Side-chain changes in a minibinder against a Rothia PTS EIIA protein

The surface that the binder covered on its target, a PTS EIIA type-1 domain-containing protein from Rothia, combined a hydrophobic patch of leucine, valine and tryptophan with acidic and basic residues and exposed backbone. All structures and effects on binding described here came from structure prediction, not from laboratory measurement.

Target sequence: MFKRTRTPNHNHTATLLSPVTGDLVSLSKVPDLLHARRVLGPGVAIAPEDGLFVAPLDGVVRTSPRTPHAYWIRSEDTLAGAPLEILVLVGTDSSRAQGPAVTPLVADGQRVAAGQPLCRADLEILEAQASSTLSPVVITVCPEGTAINLGTAHATAGSTPLARLTAT

Starting binder sequence: MKTVNGLTPRQLFDYMKRKGSENAGLEIEYDFESEKNEDILAITVYNKETKETKRYRIPLKNIKEAIIYLLLGLEPPEEFLVR

The 83-residue binder laid its first helix against target D32, L33, L34 and D93, and its third helix across target L34, L40, W72 and T140. A loop near its N terminus met target R37, R38 and V39, while another reached target R66. Each variant was made from, and compared with, the best design so far, called the working design.

The Y69F mutation removed the hydroxyl from a third-helix tyrosine that only grazed target R62. For this variant, predicted affinity stayed about level with that of the starting design, which was retained. F69 packed against target W72, while the salt bridge from binder E49 to target R66 was lost. The hydroxyl appeared dispensable, although a gain and a loss may have cancelled.

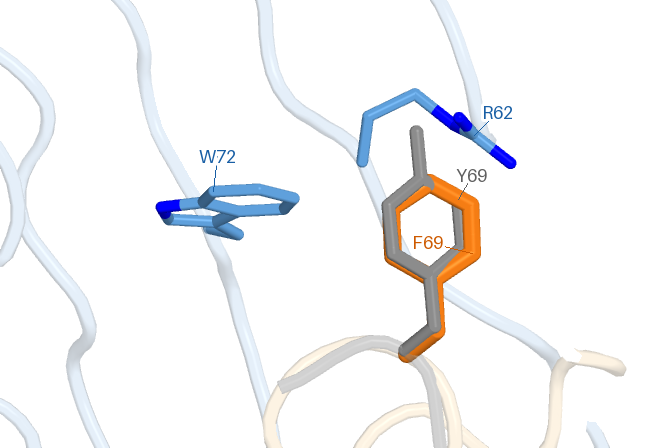
Y69F beside target R62 and W72, with the old side chain in gray, the new one in orange and target residues in blue. These views use one predicted model apiece and draw its polar contacts as dashes; only those that persist from model to model count as bonds in the text.

E65L replaced a glutamate in the same helix that had no lasting contact with the target. Against the working design, the variant was predicted to bind far more strongly, and it became the new working design. L65 packed against target W72, and binder N23 gained a hydrogen bond to target S95. Leucine probably suited this position because it could cover part of the indole ring without the cost of stripping water from a carboxylate.

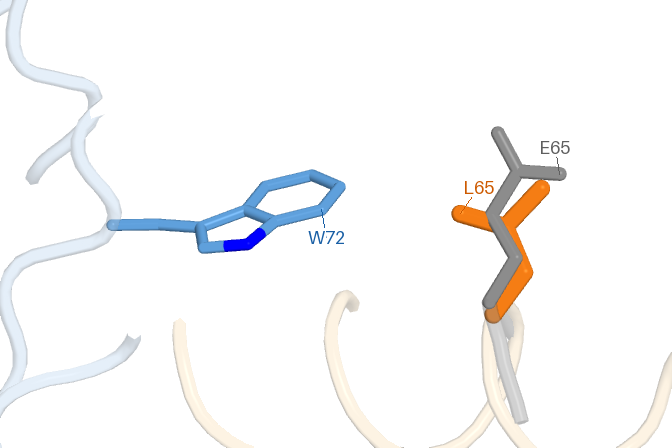
E65L shown with target W72.

L7A shortened a loop leucine that rested on target L33 and V39. After this mutation, the binder was expected to hold the target about as tightly as the working design did, and leucine was kept. A7 only brushed target L34, R37 and V39, but binder Q11 and L12 now met target L33 and L34, respectively, which may have compensated.

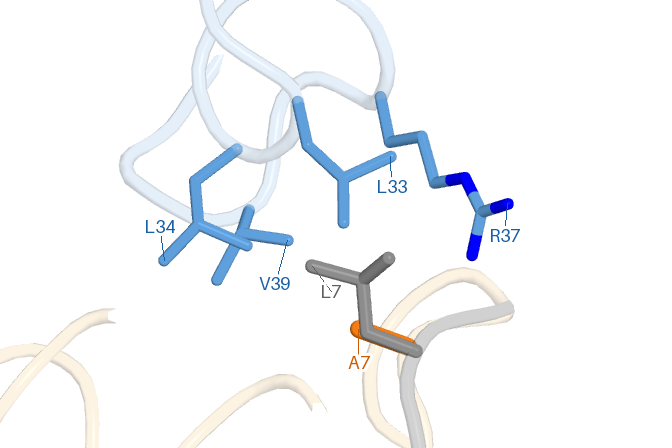
L7A among target L33, L34, R37 and V39.

In the first helix, Y15F altered a tyrosine that hydrogen-bonded to target D32 and packed against both D32 and L34. Modelled binding was far worse than that of the working design. F15 preserved the packing but could not form the hydrogen bond, and binder N23 also lost its bond to target S95. This suggested that the hydroxyl, a good donor to a carboxylate, supplied something the ring alone could not.

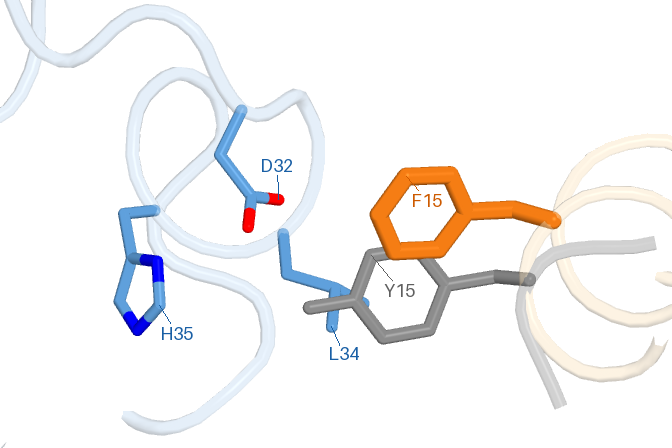
Y15F with target D32, L34 and H35.

R18S replaced a first-helix arginine that formed a salt bridge with target D93 while lying near the like charge of target R96. Owing to this mutation, the complex was predicted to weaken greatly. S18 made no persistent target contact. Serine is short and neutral, and the lost attraction to D93 apparently mattered more than any relief of repulsion from R96.

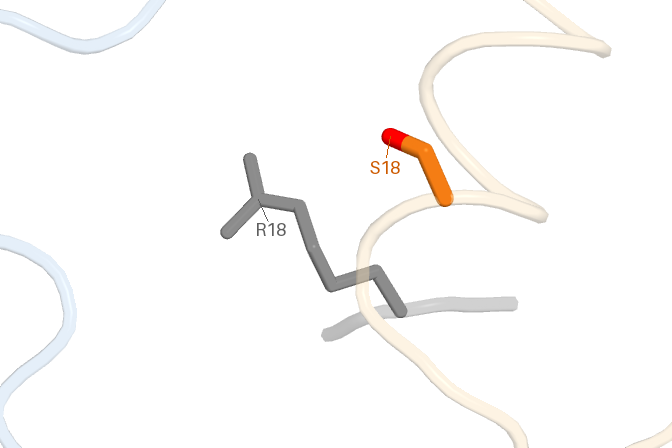
R18S, with the old binder laid onto the new pose and no target residue near enough to draw.

N5A removed the amide of a loop asparagine that exchanged hydrogen bonds with target R37 and lay against R37 and V39. The computed outcome, relative to the working design, was a loss. A5 still touched both residues, but the hydrogen bonds were gone. The amide probably secured this loop to the target backbone, which a methyl group cannot do.

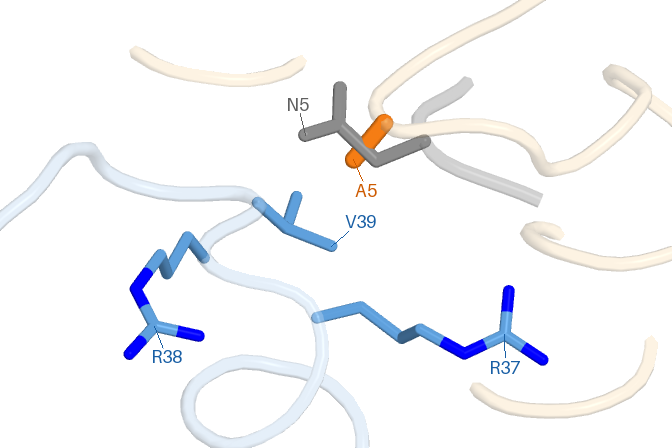
N5A beside target R37, R38 and V39.

I68M changed a third-helix isoleucine seated among target L40, W72 and T140. For this variant, predicted affinity fell far below that of the working design. M68 kept those partners and also reached target L87, so the local contacts did not explain the result. Flexible methionine may have seated the helix less well than branched isoleucine; elsewhere, binder E22 lost its salt bridge to target R96.

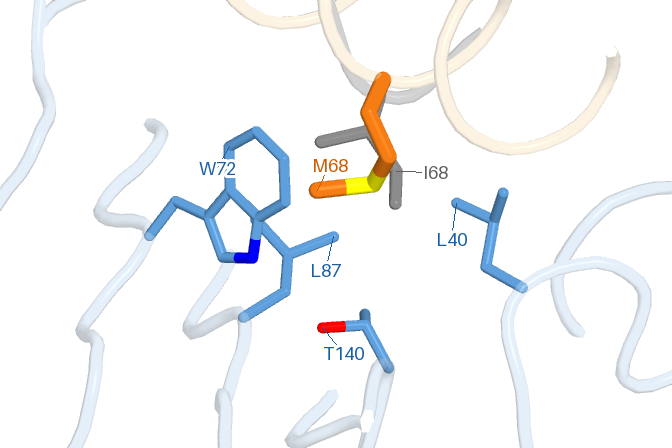
I68M among target L40, W72, L87 and T140.

E22D shortened that first-helix glutamate, which paired with target R96 and lay close to the like-charged target D93. Compared with the working design, modelled binding was far weaker. D22 made only glancing contact with target S95 and R96, and the bond from binder N23 to S95 disappeared. The charge was unchanged, so the likely problem was insufficient reach.

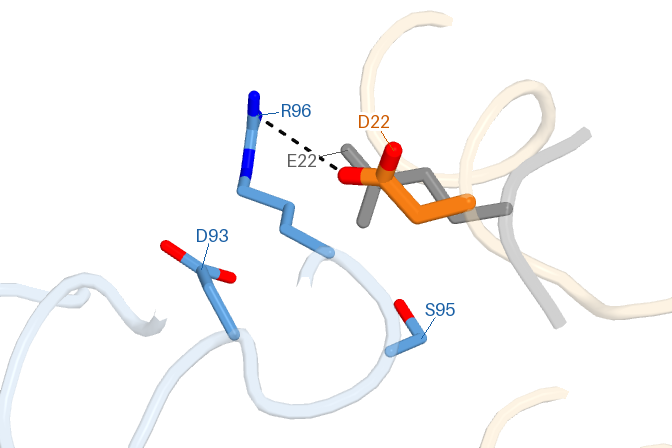
E22D with target D93, S95 and R96.

E22N exchanged the same partner of target R96 for a neutral amide. After this mutation, the binder was predicted to hold the target more loosely than the working design did. N22 hydrogen-bonded to target S95, while binder N23 ceased to do so, and the salt bridge was absent. The new bond, or the removal of negative charge near target D93, may explain why asparagine cost less than aspartate.

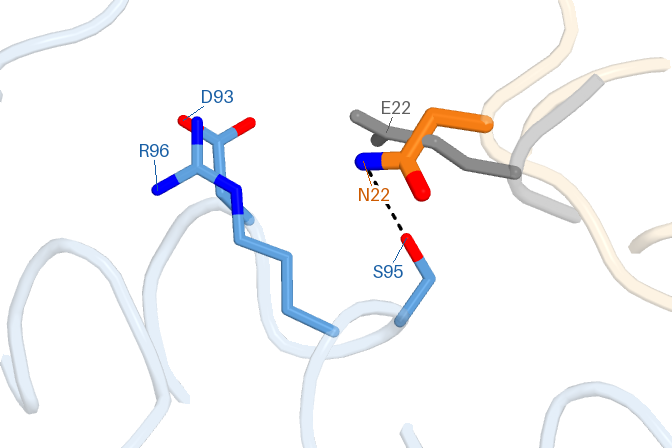
E22N near target D93, S95 and R96.

K64H replaced a third-helix lysine that lay along target L40 and hydrogen-bonded to the backbone of target T140. Computed binding was much worse than that of the working design. H64 scarcely reached target V39 and L40, the hydrogen bond vanished, and binder L65 came away from target W72. A short, rigid imidazole seemingly could not reproduce the long nonpolar stem and terminal donor of lysine.

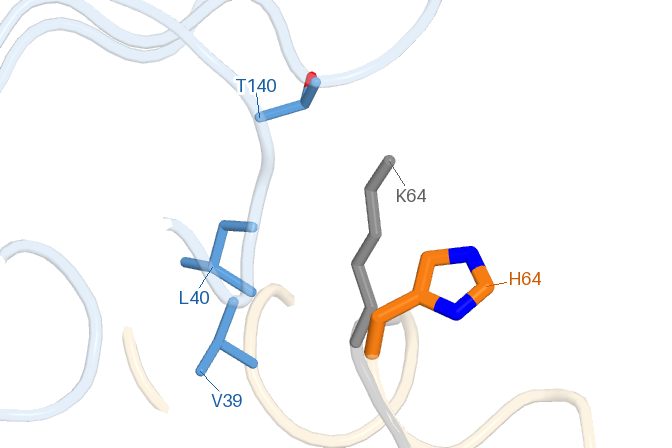
K64H with target V39, L40 and T140.

L74Y altered a leucine in the loop after the third helix that had only marginal contact with target R62. With this mutation the modelled complex strengthened, and the working design became E65L+L74Y. Y74 hydrogen-bonded to the backbone of target T63 and packed against target S64. No other contacts changed, so the gain plausibly came from the longer side chain engaging this target loop.

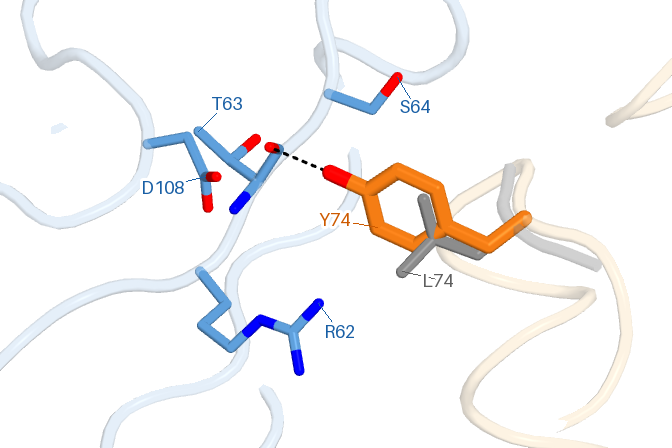
L74Y among target R62, T63, S64 and D108.

On this background, K64L put a purely hydrophobic residue in place of the lysine that contacted target L40 and the T140 backbone. The predicted outcome against the working design was a large loss. The binder could not be placed reliably, so no new contacts could be assigned. Leucine has no side-chain donor, and the result was consistent with a need to reach and bond to that backbone.

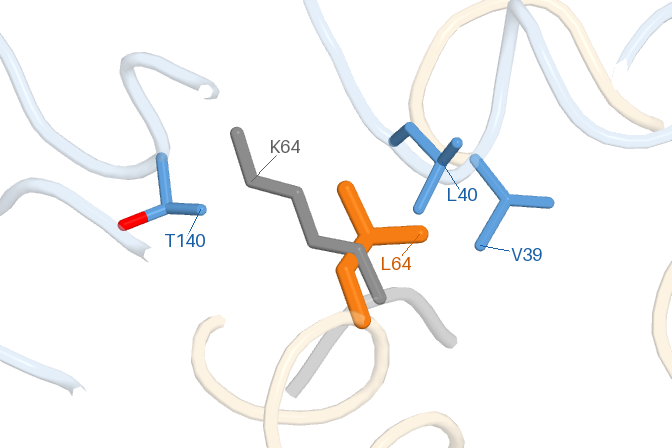
K64L shown with target V39, L40 and T140.

E49Y replaced the loop glutamate that formed a salt bridge with target R66. For this variant, expected affinity dropped sharply relative to the working design. Y49 found no stable partner, and binder R18 and E22 lost their salt bridges to target D93 and R96. This wider disruption may have contributed, since the R66 pairing had disappeared in Y69F without evident cost.

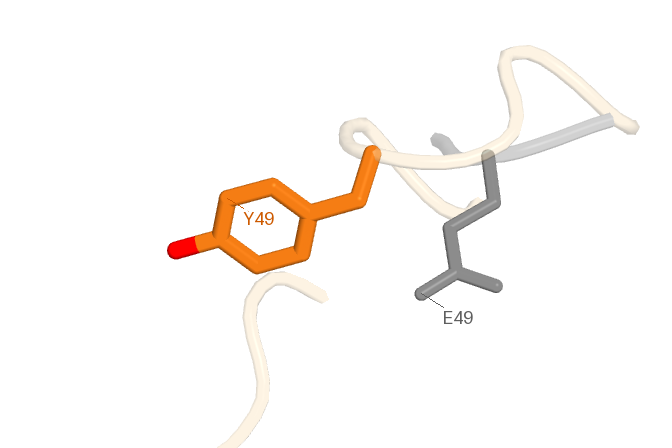
E49Y, with the old binder superposed on the new pose and no target residue close enough to draw.

N5Q lengthened the loop asparagine, which in the current working design bonded to the backbone of target R37 and R38 and packed against R37 and V39. Set against that design, the variant was weaker in predicted binding. Q5 kept its packing and its own main-chain bond to R37 but lost the bonds to the target backbone. Together with N5A, this implied that the position needed an amide at a particular distance.

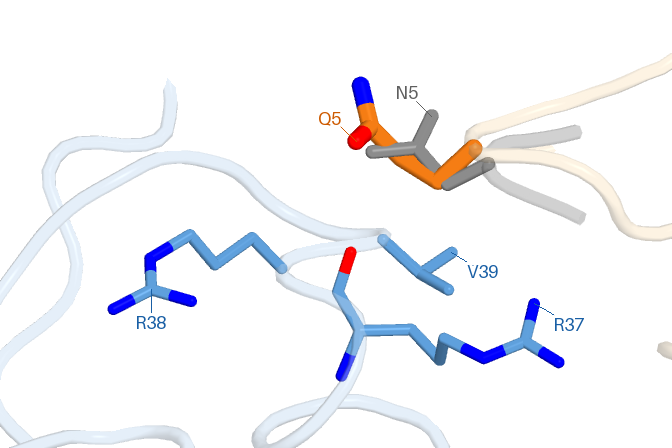
N5Q beside target R37, R38 and V39.

E49D shortened the acidic partner of target R66 by a methylene group. Afterwards, the modelled binder held the target about as tightly as the working design did, and the mutation was not carried forward. D49 maintained the salt bridge. Unlike helical position 22, this loop position could perhaps adjust to a shorter side chain.

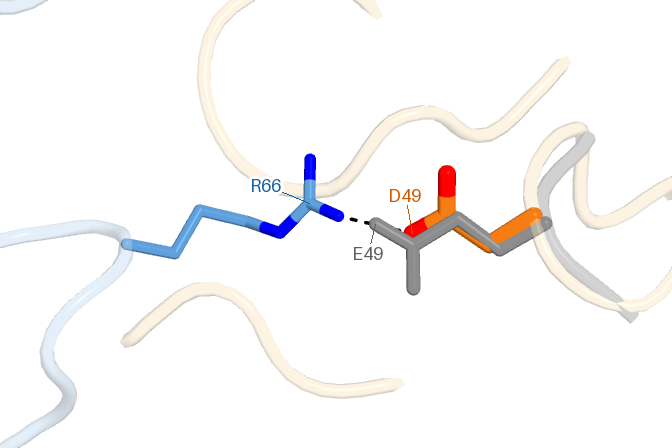
E49D with target R66.

F32E introduced a charge in the second helix, replacing a phenylalanine without sustained target contact. Predicted binding was on par with that of the working design, which stayed unchanged. E32 likewise found no partner, probably because the position lay outside the interface. Binder L65 lost its packing against target W72, a caution against attributing the whole E65L gain to that contact.

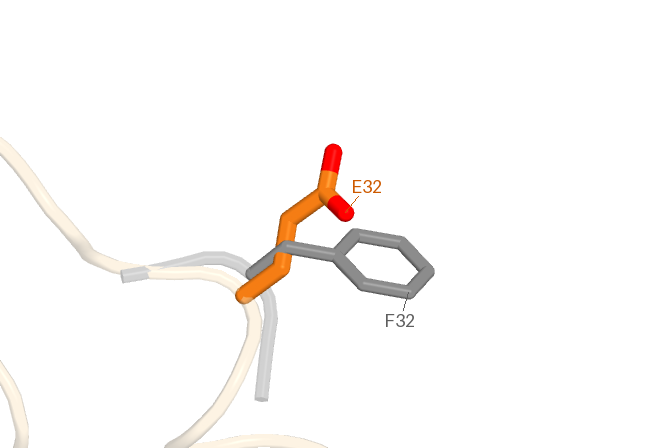
F32E, with no target residue near enough to be shown.

L7V trimmed the loop leucine, now in contact with target L33, L34, R37 and V39. With this mutation, the complex was predicted to remain about as stable as before, and leucine was again kept. V7 retained all these partners except L34, which binder L12 took up. As with L7A, neighbouring residues appeared to make up for a smaller side chain.

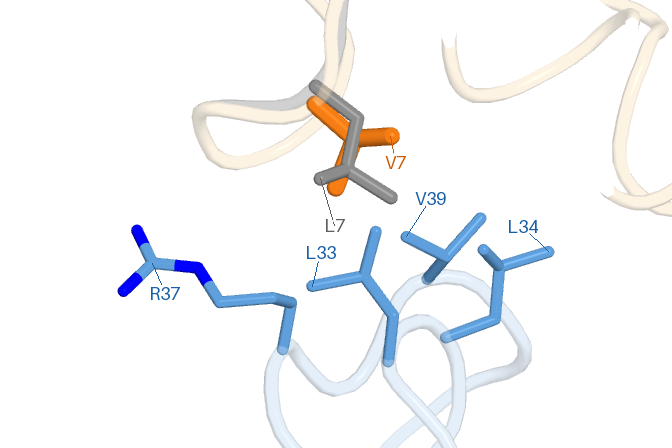
L7V among target L33, L34, R37 and V39.

The best design overall was E65L+L74Y. It was predicted to bind far better than the starting design, and its interface was modelled with confidence.

Final binder sequence: MKTVNGLTPRQLFDYMKRKGSENAGLEIEYDFESEKNEDILAITVYNKETKETKRYRIPLKNIKLAIIYLLLGYEPPEEFLVR

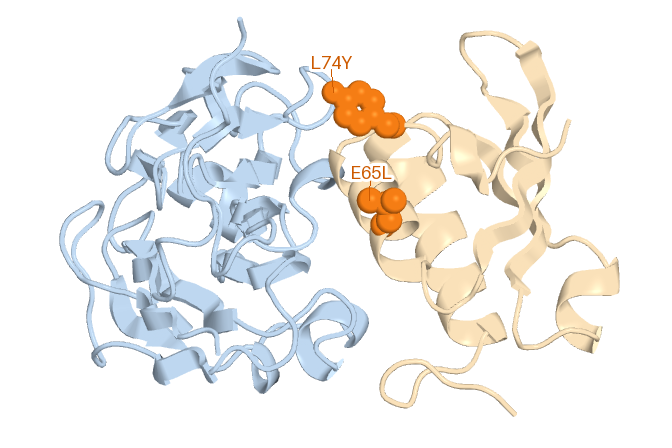
The whole final complex, with the target in pale blue, the binder in pale orange and the E65L+L74Y side chains as orange spheres.

The predictions favored a binder whose third helix covered target L34, L40 and W72 with nonpolar side chains: L65, I67, I68 and L72, of which I67 and L72 were never varied. Leucine was much preferred to glutamate at position 65, and isoleucine to methionine at 68. Around this patch, they favored side chains able to hydrogen-bond to the target backbone, namely binder N5 to R37 and R38, K64 to T140, and Y74 to T63. The charged target residues were best met by complementary partners, with binder Y15 donating to D32, R18 pairing with D93, E22 reaching R96, and either acid at position 49 pairing with R66.

Binder positions 7, 32 and 69 tolerated the substitutions tried, without predicted benefit. The changes to avoid were those that removed or displaced an engaged polar group, even when they looked as conservative as Y15F, E22D or N5Q.